# An antibody Fv against a DUF302 domain-containing protein

The target, a gammaproteobacterial DUF302 domain-containing protein: MKETADRFEEIAKSKGLTLFARIDHQKNASKVDLELRPTEVIIFGNPKVGTPLMQCAQEVAIDLPQKVLVTEDSNKKVWLSYNDPNYLVERHAINGCDEVIKKISGVLSKLSEATVAKTKS

The starting Fv, with heavy (HC) and light (LC) chains each numbered sequentially: VH: EVQLVESGGGLVQPGGSLRLSCAASGFTLTDYNIHWVRQAPGKGLEWIGEINPEILYTNVHEKFKDRFTISVDKAKNSAYLQMNSLRAEDTAVYYCTRQEPWWGDPYPLDVWGQGTLVTVSS VL: DIQLTQSPSSLSASVGDRVTITCRASESLILAGEDSLQWYQQKPGKAPKLLIYAADNLESGVPSRFSGSGSGTDFTLTISSLQPEDFATYYCQQDIYGLTFGQGTKLEIK

The two are predicted to dock like this:
């Protein structure tokens, strides 16, 4: 679990992106004596991508920057999840930003695949 | 015109130190990742490490991590390679090169400096 | 580290010949449907120059006699009609997991 989250962060940084925050929901739950399986949100981005999207629909800012979710389920299986950026188009009625949405989708796909891939060496 | 220029190479004795500079012009350094690559005489290209100058993230290959450090000076629009405890096998031409972040199109090493020669010899 | 192995290590050819250089990766270089493999040309005393990016895309200003092909682990650089200025060393490069160059292929005039 922590290894997957750390790998995502390292890859994002090495590929020119900014890490804004890592939110450890399990740690926060334990502060109030509640149990939660490992659950962490990683918030990342670049203003050069996010700003054009907000120019199309300012309200989309409530859903930015982009983020991924890293979880461990009851079977100890680790998941890396993210929202399909097209959901932003529906939610905020975005028009005229198809290229920016495509770029965001591509980055999420590449980072996710790189994070879960195994390296032989 | 987009350009990278290395400087600071020269002759140094084993165990010595040297700082190489990589000056960027025609673009803002913090918009790109910067890499250092070296080439020993008659040999191939060897990656040394990289820096994401916007967030000051560095990644140096394990082979060099204990002797080489990468840094930037945003005000001078320049990156640096600090080399310590130099050895004869560090004799090479040292290049800096830039790479577009993943938020753009494919991200090749599209601009290279001319290289600066470092010779480590007693 | 991902290993990139070029073949051949050197070759001799004449002006006008068709030349093929291969690069084999120890792991697939595909991410989200794209191959992360580049080709560079380097002449003696000069910095490398980008020729091909993402396996088959020709860099602006590079002559159309250069082409790239292949996918996954096997890649090819082709020069369709060799010119005098094409005698150089050629490198493949990946940047998915770290940054790695092939060992180089030296192309010499016969």
């Amino acid at each position: 679990m922590k290894e997957t989250a750390d790998r995502f962060e390292e890859i994002a940084k090495s590929k020119g992106l900014t890490l804004f925050a890592r939110i450890d929901h399990q740690k926060n739950a334990s502060k109030v004596d509640l149990e939660l399986r490992p659950t962490e949100v990683i918030i990342f981005g670049n203003p050069k991508v996010g700003t054009p999207l907000m120019q199309c629909a300012q309200e989309v800012a409530i859903d930015l920057p982009q983020k991924v979710l890293v979880t461990e389920d009851s079977n100890k299986k680790v998941w890396l999840s993210y929202n399909d950026p097209n959901y932003l188009v529906e939610r905020h009625a975005i028009n005229g930003c198809d290229e920016v949405i495509k770029k965001i989708s591509g980055v999420l796909s590449k980072l996710s695949e790189a994070t879960v891939a195994k390296t032989k060496s | 015109e987009v350009q990278l220029v290395e400087s600071g190479g020269g002759l140094v004795q084993p165990g010595g130190s040297l700082r190489l500079s990589c000056a960027a012009s025609g673009f803002t350094l913090t918009d790109y990742n910067i890499h250092w690559v070296r080439q020993a005489p008659g040999k191939g290209l060897e990656w040394i490490g990289e820096i994401n100058p916007e967030i000051l993230y560095t990644n140096v290959h394990e082979k060099f991590k204990d002797r080489f450090t990468i840094s930037v000076d945003k005000a001078k629009n320049s990156a640096y390679l600090q080399m310590n405890s130099l050895r004869a096998e560090d004799t090479a031409v040292y290049y800096c090169t830039r790479q577009e972040p993943w938020w753009g199109d494919p991200y090749p090493l599209d601009v290279w400096g001319q290289g600066t020669l470092v010779t480590v010899s007693s | 580290d991902i290993q990139l192995t070029q073949s051949p290590s050197s070759l001799s050819a004449s002006v006008g010949d068709r030349v093929t250089i291969t690069c084999r990766a120890s792991e697939s270089l595909i991410l989200a449907g794209e191959d992360s493999l580049q080709w560079y040309q380097q002449k003696p005393g000069k910095a490398p120059k980008l020729l091909i990016y993402a396996a088959d895309n020709l860099e602006s200003g590079v002559p159309s006699r250069f082409s790239g092909s292949g996918s996954g682990t096997d890649f090819t650089l082709t020069i369709s009609s060799l010119q005098p200025e094409d005698f150089a060393t050629y490198y493949c490069q990946q940047d998915i997991y770290g940054l790695t160059f092939g060992q180089g292929t030296k192309l010499e005039i016969k």

Every structure and binding outcome here is a prediction; none of these antibodies was made or assayed.

## CDR-H2 and the helix around target K13

The first mutant is HC N52Q/I55T/Y107E with LC D56S. HC N52 hydrogen-bonds to the backbone of target K13 and lies against G16, HC I55 rests on target K13, and HC Y107 hydrogen-bonds to target K110. LC D56 has no stable contact. By the score, the mutant is far inferior to the starting design, which remains the incumbent. It has no reliable docked model, so we can only suspect the cost of disturbing three contacts at once.

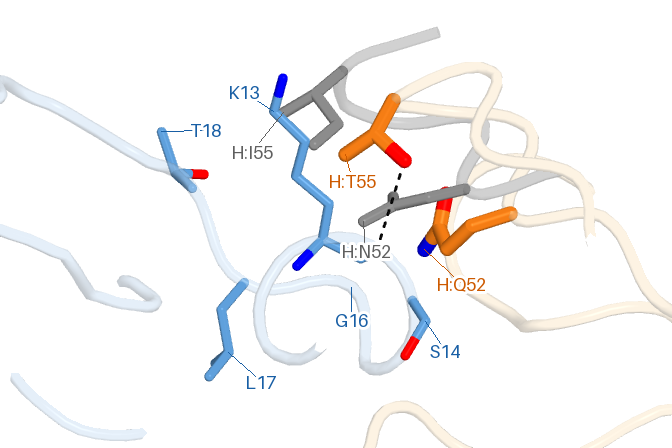
HC N52Q/I55T near target K13, S14 and G16, with old side chains gray, new ones orange and target residues blue. Only one of the repeated predictions is pictured each time, with dashes for its possible hydrogen bonds; the text follows the consensus of the predictions, so the two can differ.

Next is HC I55D/Y57W/Q99L/P106E. Beside HC I55, Y57 covers target E10, K13 and S14 and hydrogen-bonds to E10, while HC Q99 and P106 in CDR-H3 make no lasting contact. This mutant is superior by the score and becomes the incumbent. HC D55 adds a salt bridge to target K13, and HC W57 covers the same helical patch with a larger ring. The charge pairing is a plausible explanation, though the four mutations cannot be separated.

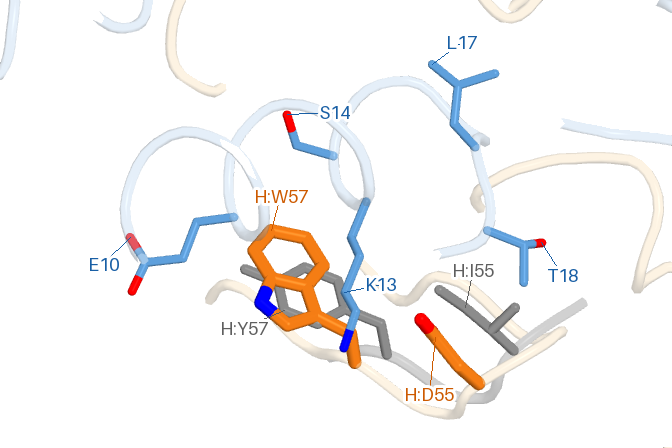
HC Y57W/I55D beside target E10, K13 and S14.

## The light chain and the helix around target A114

In LC I30P/L31S/Y97A, I30 only grazes target E113, but LC L31 sits against target K110, E113 and A114. LC Y97 lies on target A114 and K118, hydrogen-bonding to the A114 backbone. The score rates the mutant inferior. Neither LC S31 nor A97 holds a contact, and gains by their neighbors apparently cannot replace two large side chains covering the helix.

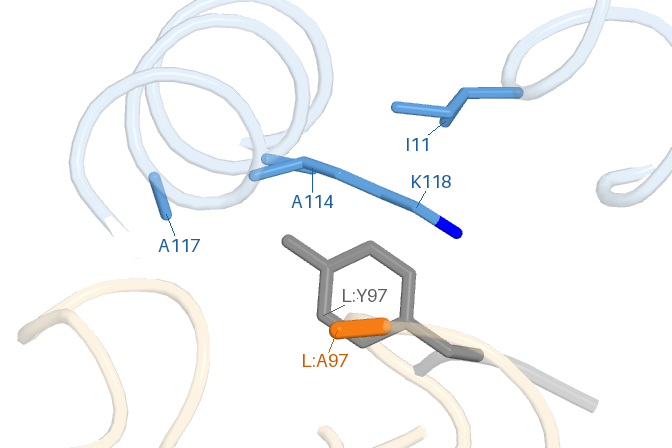
LC Y97A near target A114, A117 and K118.

HC E54D/W57F comes with LC A32S/I96L. HC E54 brushes target T18, LC I96 brushes target K15, and HC W57 covers its helical patch. LC A32 nestles against target S109 and K110, its backbone bonded to E113. The result is inferior by the score. Yet HC D54 hydrogen-bonds to target T18, LC S32 does so to target S109 and E113, and HC F57 keeps the same partners. The contacts leave this unexplained, although exposed hydrogen bonds often gain little over those to water.

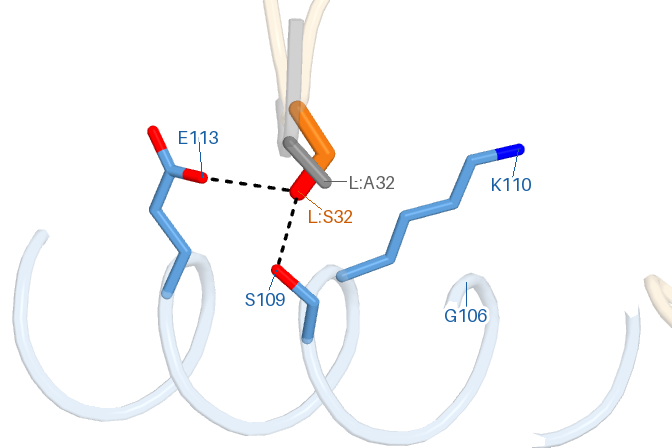
LC A32S beside target S109, K110 and E113.

HC N33D/G104L with LC L31T/Y97L revisits the two large LC side chains on this helix. HC N33 bonds to the backbone of target K13 and S14, and HC G104 has no regular partner. By the score, this is inferior to the incumbent. LC T31 keeps its contacts, but LC L97 moves to target E10 and I11. HC D33 bonds to the target K15 backbone instead, and HC D55 loses its salt bridge. Aspartate cannot donate hydrogen bonds as asparagine does, which may shift the fit.

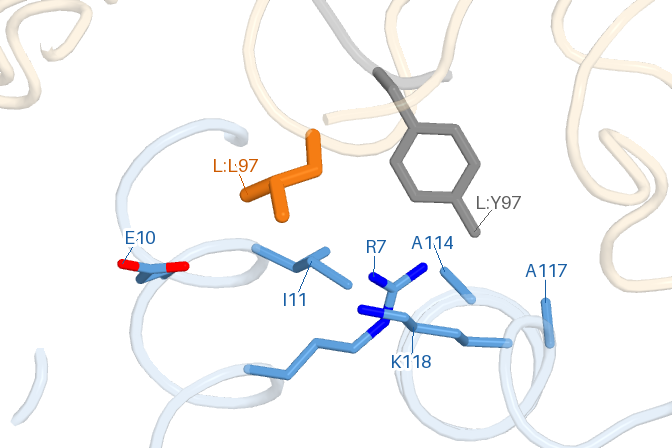
LC Y97L among target E10, I11, A114 and K118.

## CDR-H3 between target K15, V49 and K110

HC W102G/G104Y/E106P with LC I30G replaces a tryptophan lying against target K15, K110 and L111; the other three residues touch little or nothing. The mutant proves inferior by the score. HC G102 makes a backbone hydrogen bond to target K15, and HC Y104 reaches target V49, K103 and V107. That new surface probably fails to repay the loss of an indole against leucine and the aliphatic stems of two lysines.

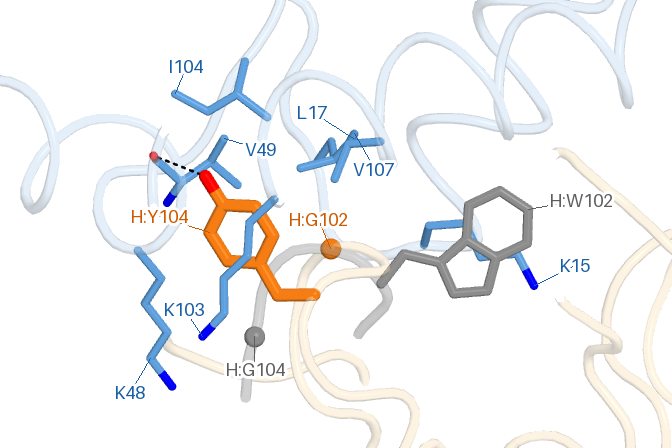
HC W102G/G104Y near target K15, V49, K103 and V107.

The following mutant joins HC W103Y to LC I30R/S36I. HC W103 leans on target K48 and V49, LC I30 skims target E113, and LC S36 has no steady partner. It is superior by the score, and all three mutations enter the incumbent. HC Y103 keeps target V49, HC P101 regains a contact with target G16, and LC R30 and I36 only graze target E113 and K110, respectively. A smaller ring may seat the loop better, but the contacts give no clear cause.

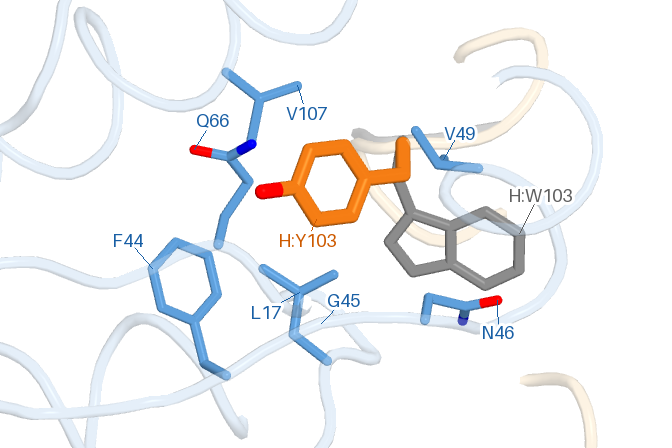
HC W103Y near target L17, N46 and V49.

HC D31E/L99M/W102F is combined with LC L31G. HC D31 rests on target K48 and HC L99 just reaches target S14, while HC W102 and LC L31 both press on target K110 and its neighbors. The score places this mutant far below the incumbent. HC E31 forms a salt bridge with target K48, but HC F102 trades target L111 for G106 and V107, and LC G31 hardly meets the helix. Poorer nonpolar packing at these two sites is the likely cost.

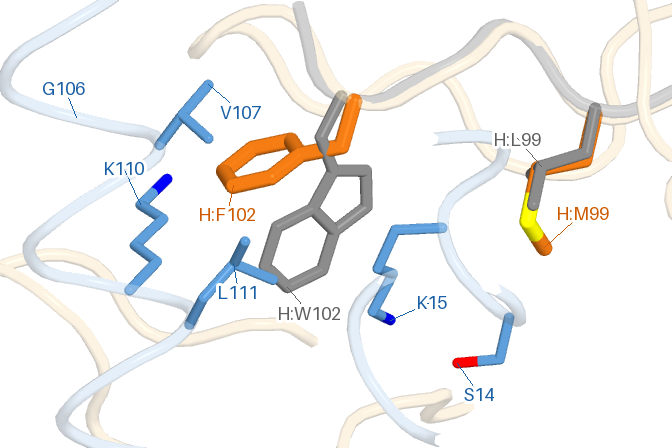
HC W102F/L99M near target S14, K15, V107, K110 and L111.

HC Y32W/N33T/W102D with LC A32K alters HC Y32, which skims target K48, along with the backbone-binding HC N33, the HC W102 indole and LC A32 beside target K110. It is far inferior by the score. No dependable pose emerges. A carboxylate beside target L111 and a lysine beside target K110 could both be unfavorable.

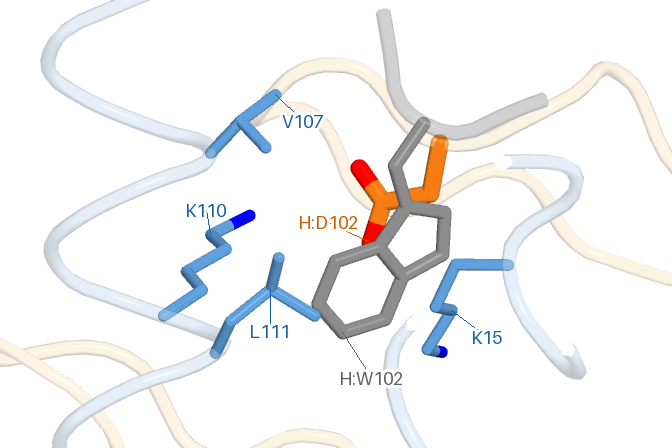
HC W102D near target K15, K110 and L111.

## Both flanks of the interface and the loop between

In HC W57F/P101K/G104W with LC A32V, HC W57 starts out packed on and hydrogen-bonded to target E10. HC P101 touches target G16, HC G104 grazes target K103, and LC A32 abuts target S109 and K110. This one is far inferior by the score. LC V32 retains its contacts, but HC F57 leaves target E10, and HC N33 and N52 lose bonds to the target backbone. HC W104 lands on target I11, K15, K110 and L111, largely the site of HC W102, suggesting a rearranged loop.

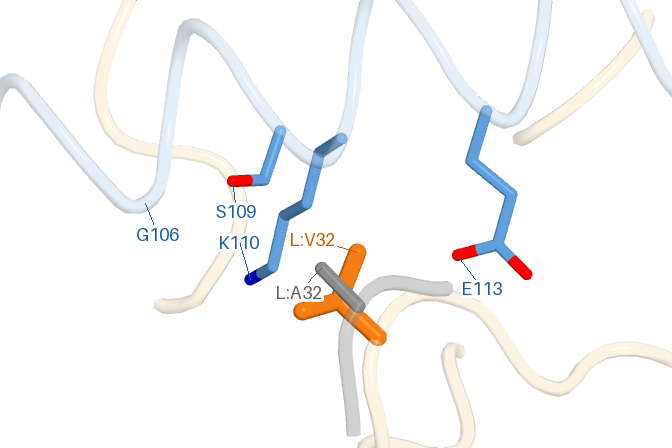
LC A32V beside target S109, K110 and E113.

HC N52D/Y103F changes an amide bonded to the backbone of target K13 and L17, and a ring resting on target V49. The score judges the pair inferior. HC F103 still meets target V49, whereas HC D52 loses both bonds and HC D55 no longer packs against target K13. The missing amide donor is the likelier cause, though the tyrosine hydroxyl may also matter.

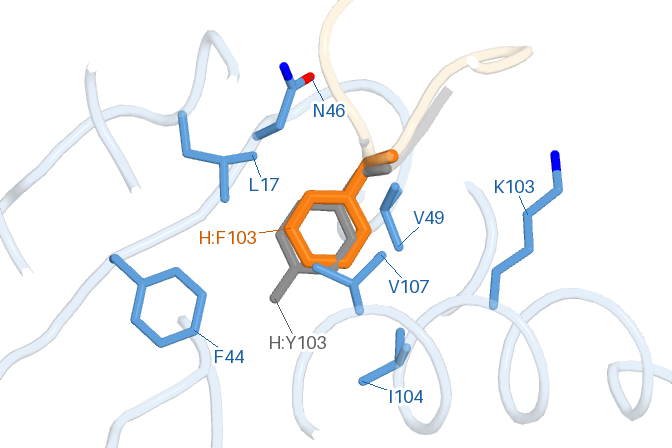
HC Y103F near target L17, N46 and V49.

HC N33K/E50Y/Y103M with LC I36W follows. HC N33 and E50 both meet target S14, HC Y103 touches target V49, and LC I36 brushes target K110. By the score, the mutant is far inferior. It cannot be placed with confidence; three enlarged side chains may simply crowd the interface.

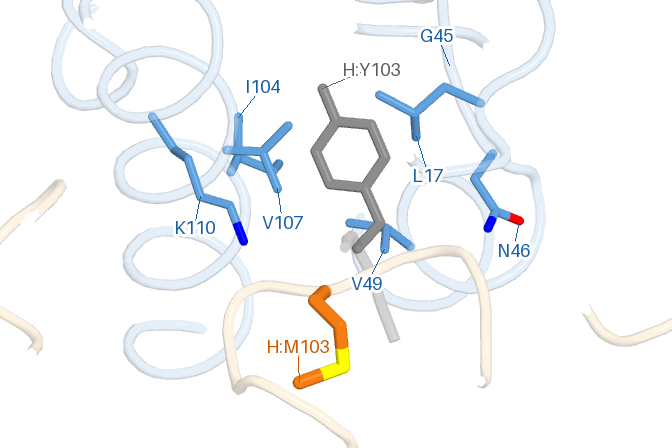
HC Y103M near target N46, V49 and V107.

HC D55I/W57F/E106P with LC I96V replaces two acids: in the incumbent, HC D55 pairs with target K13 and HC E106 with target K110. HC W57 bonds to target E10, and the LC I96 backbone to target K15. The mutant is inferior by the score. Both salt bridges and both hydrogen bonds disappear, although HC I55 packs against target K13 and T18. This supports a preference for acids opposite these lysines, without isolating it.

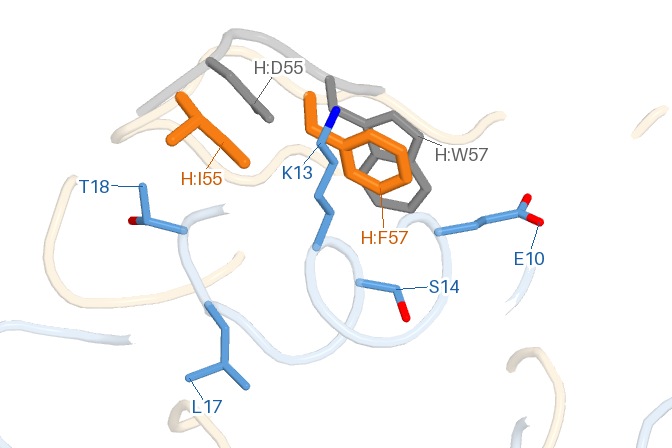
HC W57F/D55I beside target E10, K13 and T18.

HC E100I/P108G changes two CDR-H3 residues with no persistent target contact. The score finds it superior, making it the incumbent. Neither new residue engages the target, so the effect is presumably indirect, perhaps through loop shape. In this design, the backbone of HC G104 hydrogen-bonds to target K110.

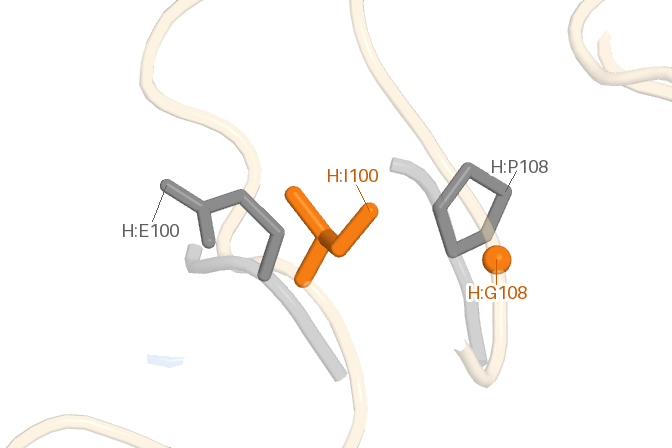
HC E100I/P108G, with no target residue close enough to be drawn.

HC N33D/G104L/D105S with LC Y97F alters that glycine, the HC N33 amide bonded to the target backbone, and HC D105, which grazes target K103. It also removes the hydroxyl of LC Y97, the residue bonded to target A114. The outcome is far inferior by the score. HC D33 and L104 lose their predecessors' hydrogen bonds, and LC F97 slides to target A117 and T119. Losing polar anchors on both chains probably explains the drop.

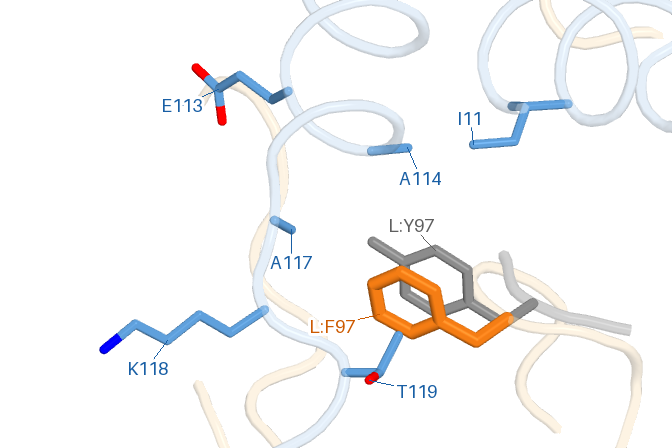
LC Y97F near target A114, A117, K118 and T119.

## The whole interface

The best design carries HC I55D/Y57W/Q99L/E100I/W103Y/P106E/P108G and LC I30R/S36I. It is far superior to the start by the score, with a moderately confident predicted interface.

Its sequence: VH: EVQLVESGGGLVQPGGSLRLSCAASGFTLTDYNIHWVRQAPGKGLEWIGEINPEDLWTNVHEKFKDRFTISVDKAKNSAYLQMNSLRAEDTAVYYCTRLIPWYGDEYGLDVWGQGTLVTVSS VL: DIQLTQSPSSLSASVGDRVTITCRASESLRLAGEDILQWYQQKPGKAPKLLIYAADNLESGVPSRFSGSGSGTDFTLTISSLQPEDFATYYCQQDIYGLTFGQGTKLEIK

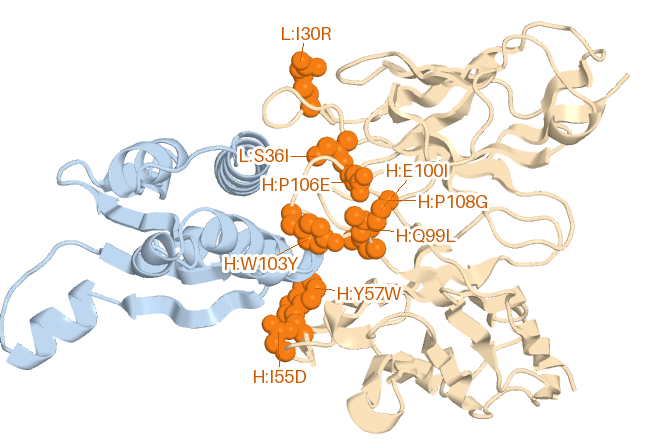
The final complex, with the target pale blue, the binder pale orange and side chains that differ from the start as orange spheres.

Because mutations came in groups, the preferences at single positions remain inferences. Around target K13 to L17, the predictions favor hydrogen bonds to the exposed backbone, from asparagines at HC 33 and 52 and from the main chain of HC W102 and LC D95 and I96. They favor acids facing the lysines, with HC D55 at target K13 and LC E34 at target K110.

For packing, they favor tryptophan at HC 57 over target K13 and S14, tryptophan at HC 102 against target K15, K110 and L111, and tyrosine at HC 103 on target V49. HC Y107 adds a hydrogen bond to target K110, while LC L31, a small A32 and Y97 cover the helix from target S109 to K118. The predictions argue against acids in place of the two asparagines, bulk at HC 104, and trimming HC W57, HC W102, LC L31 or LC Y97.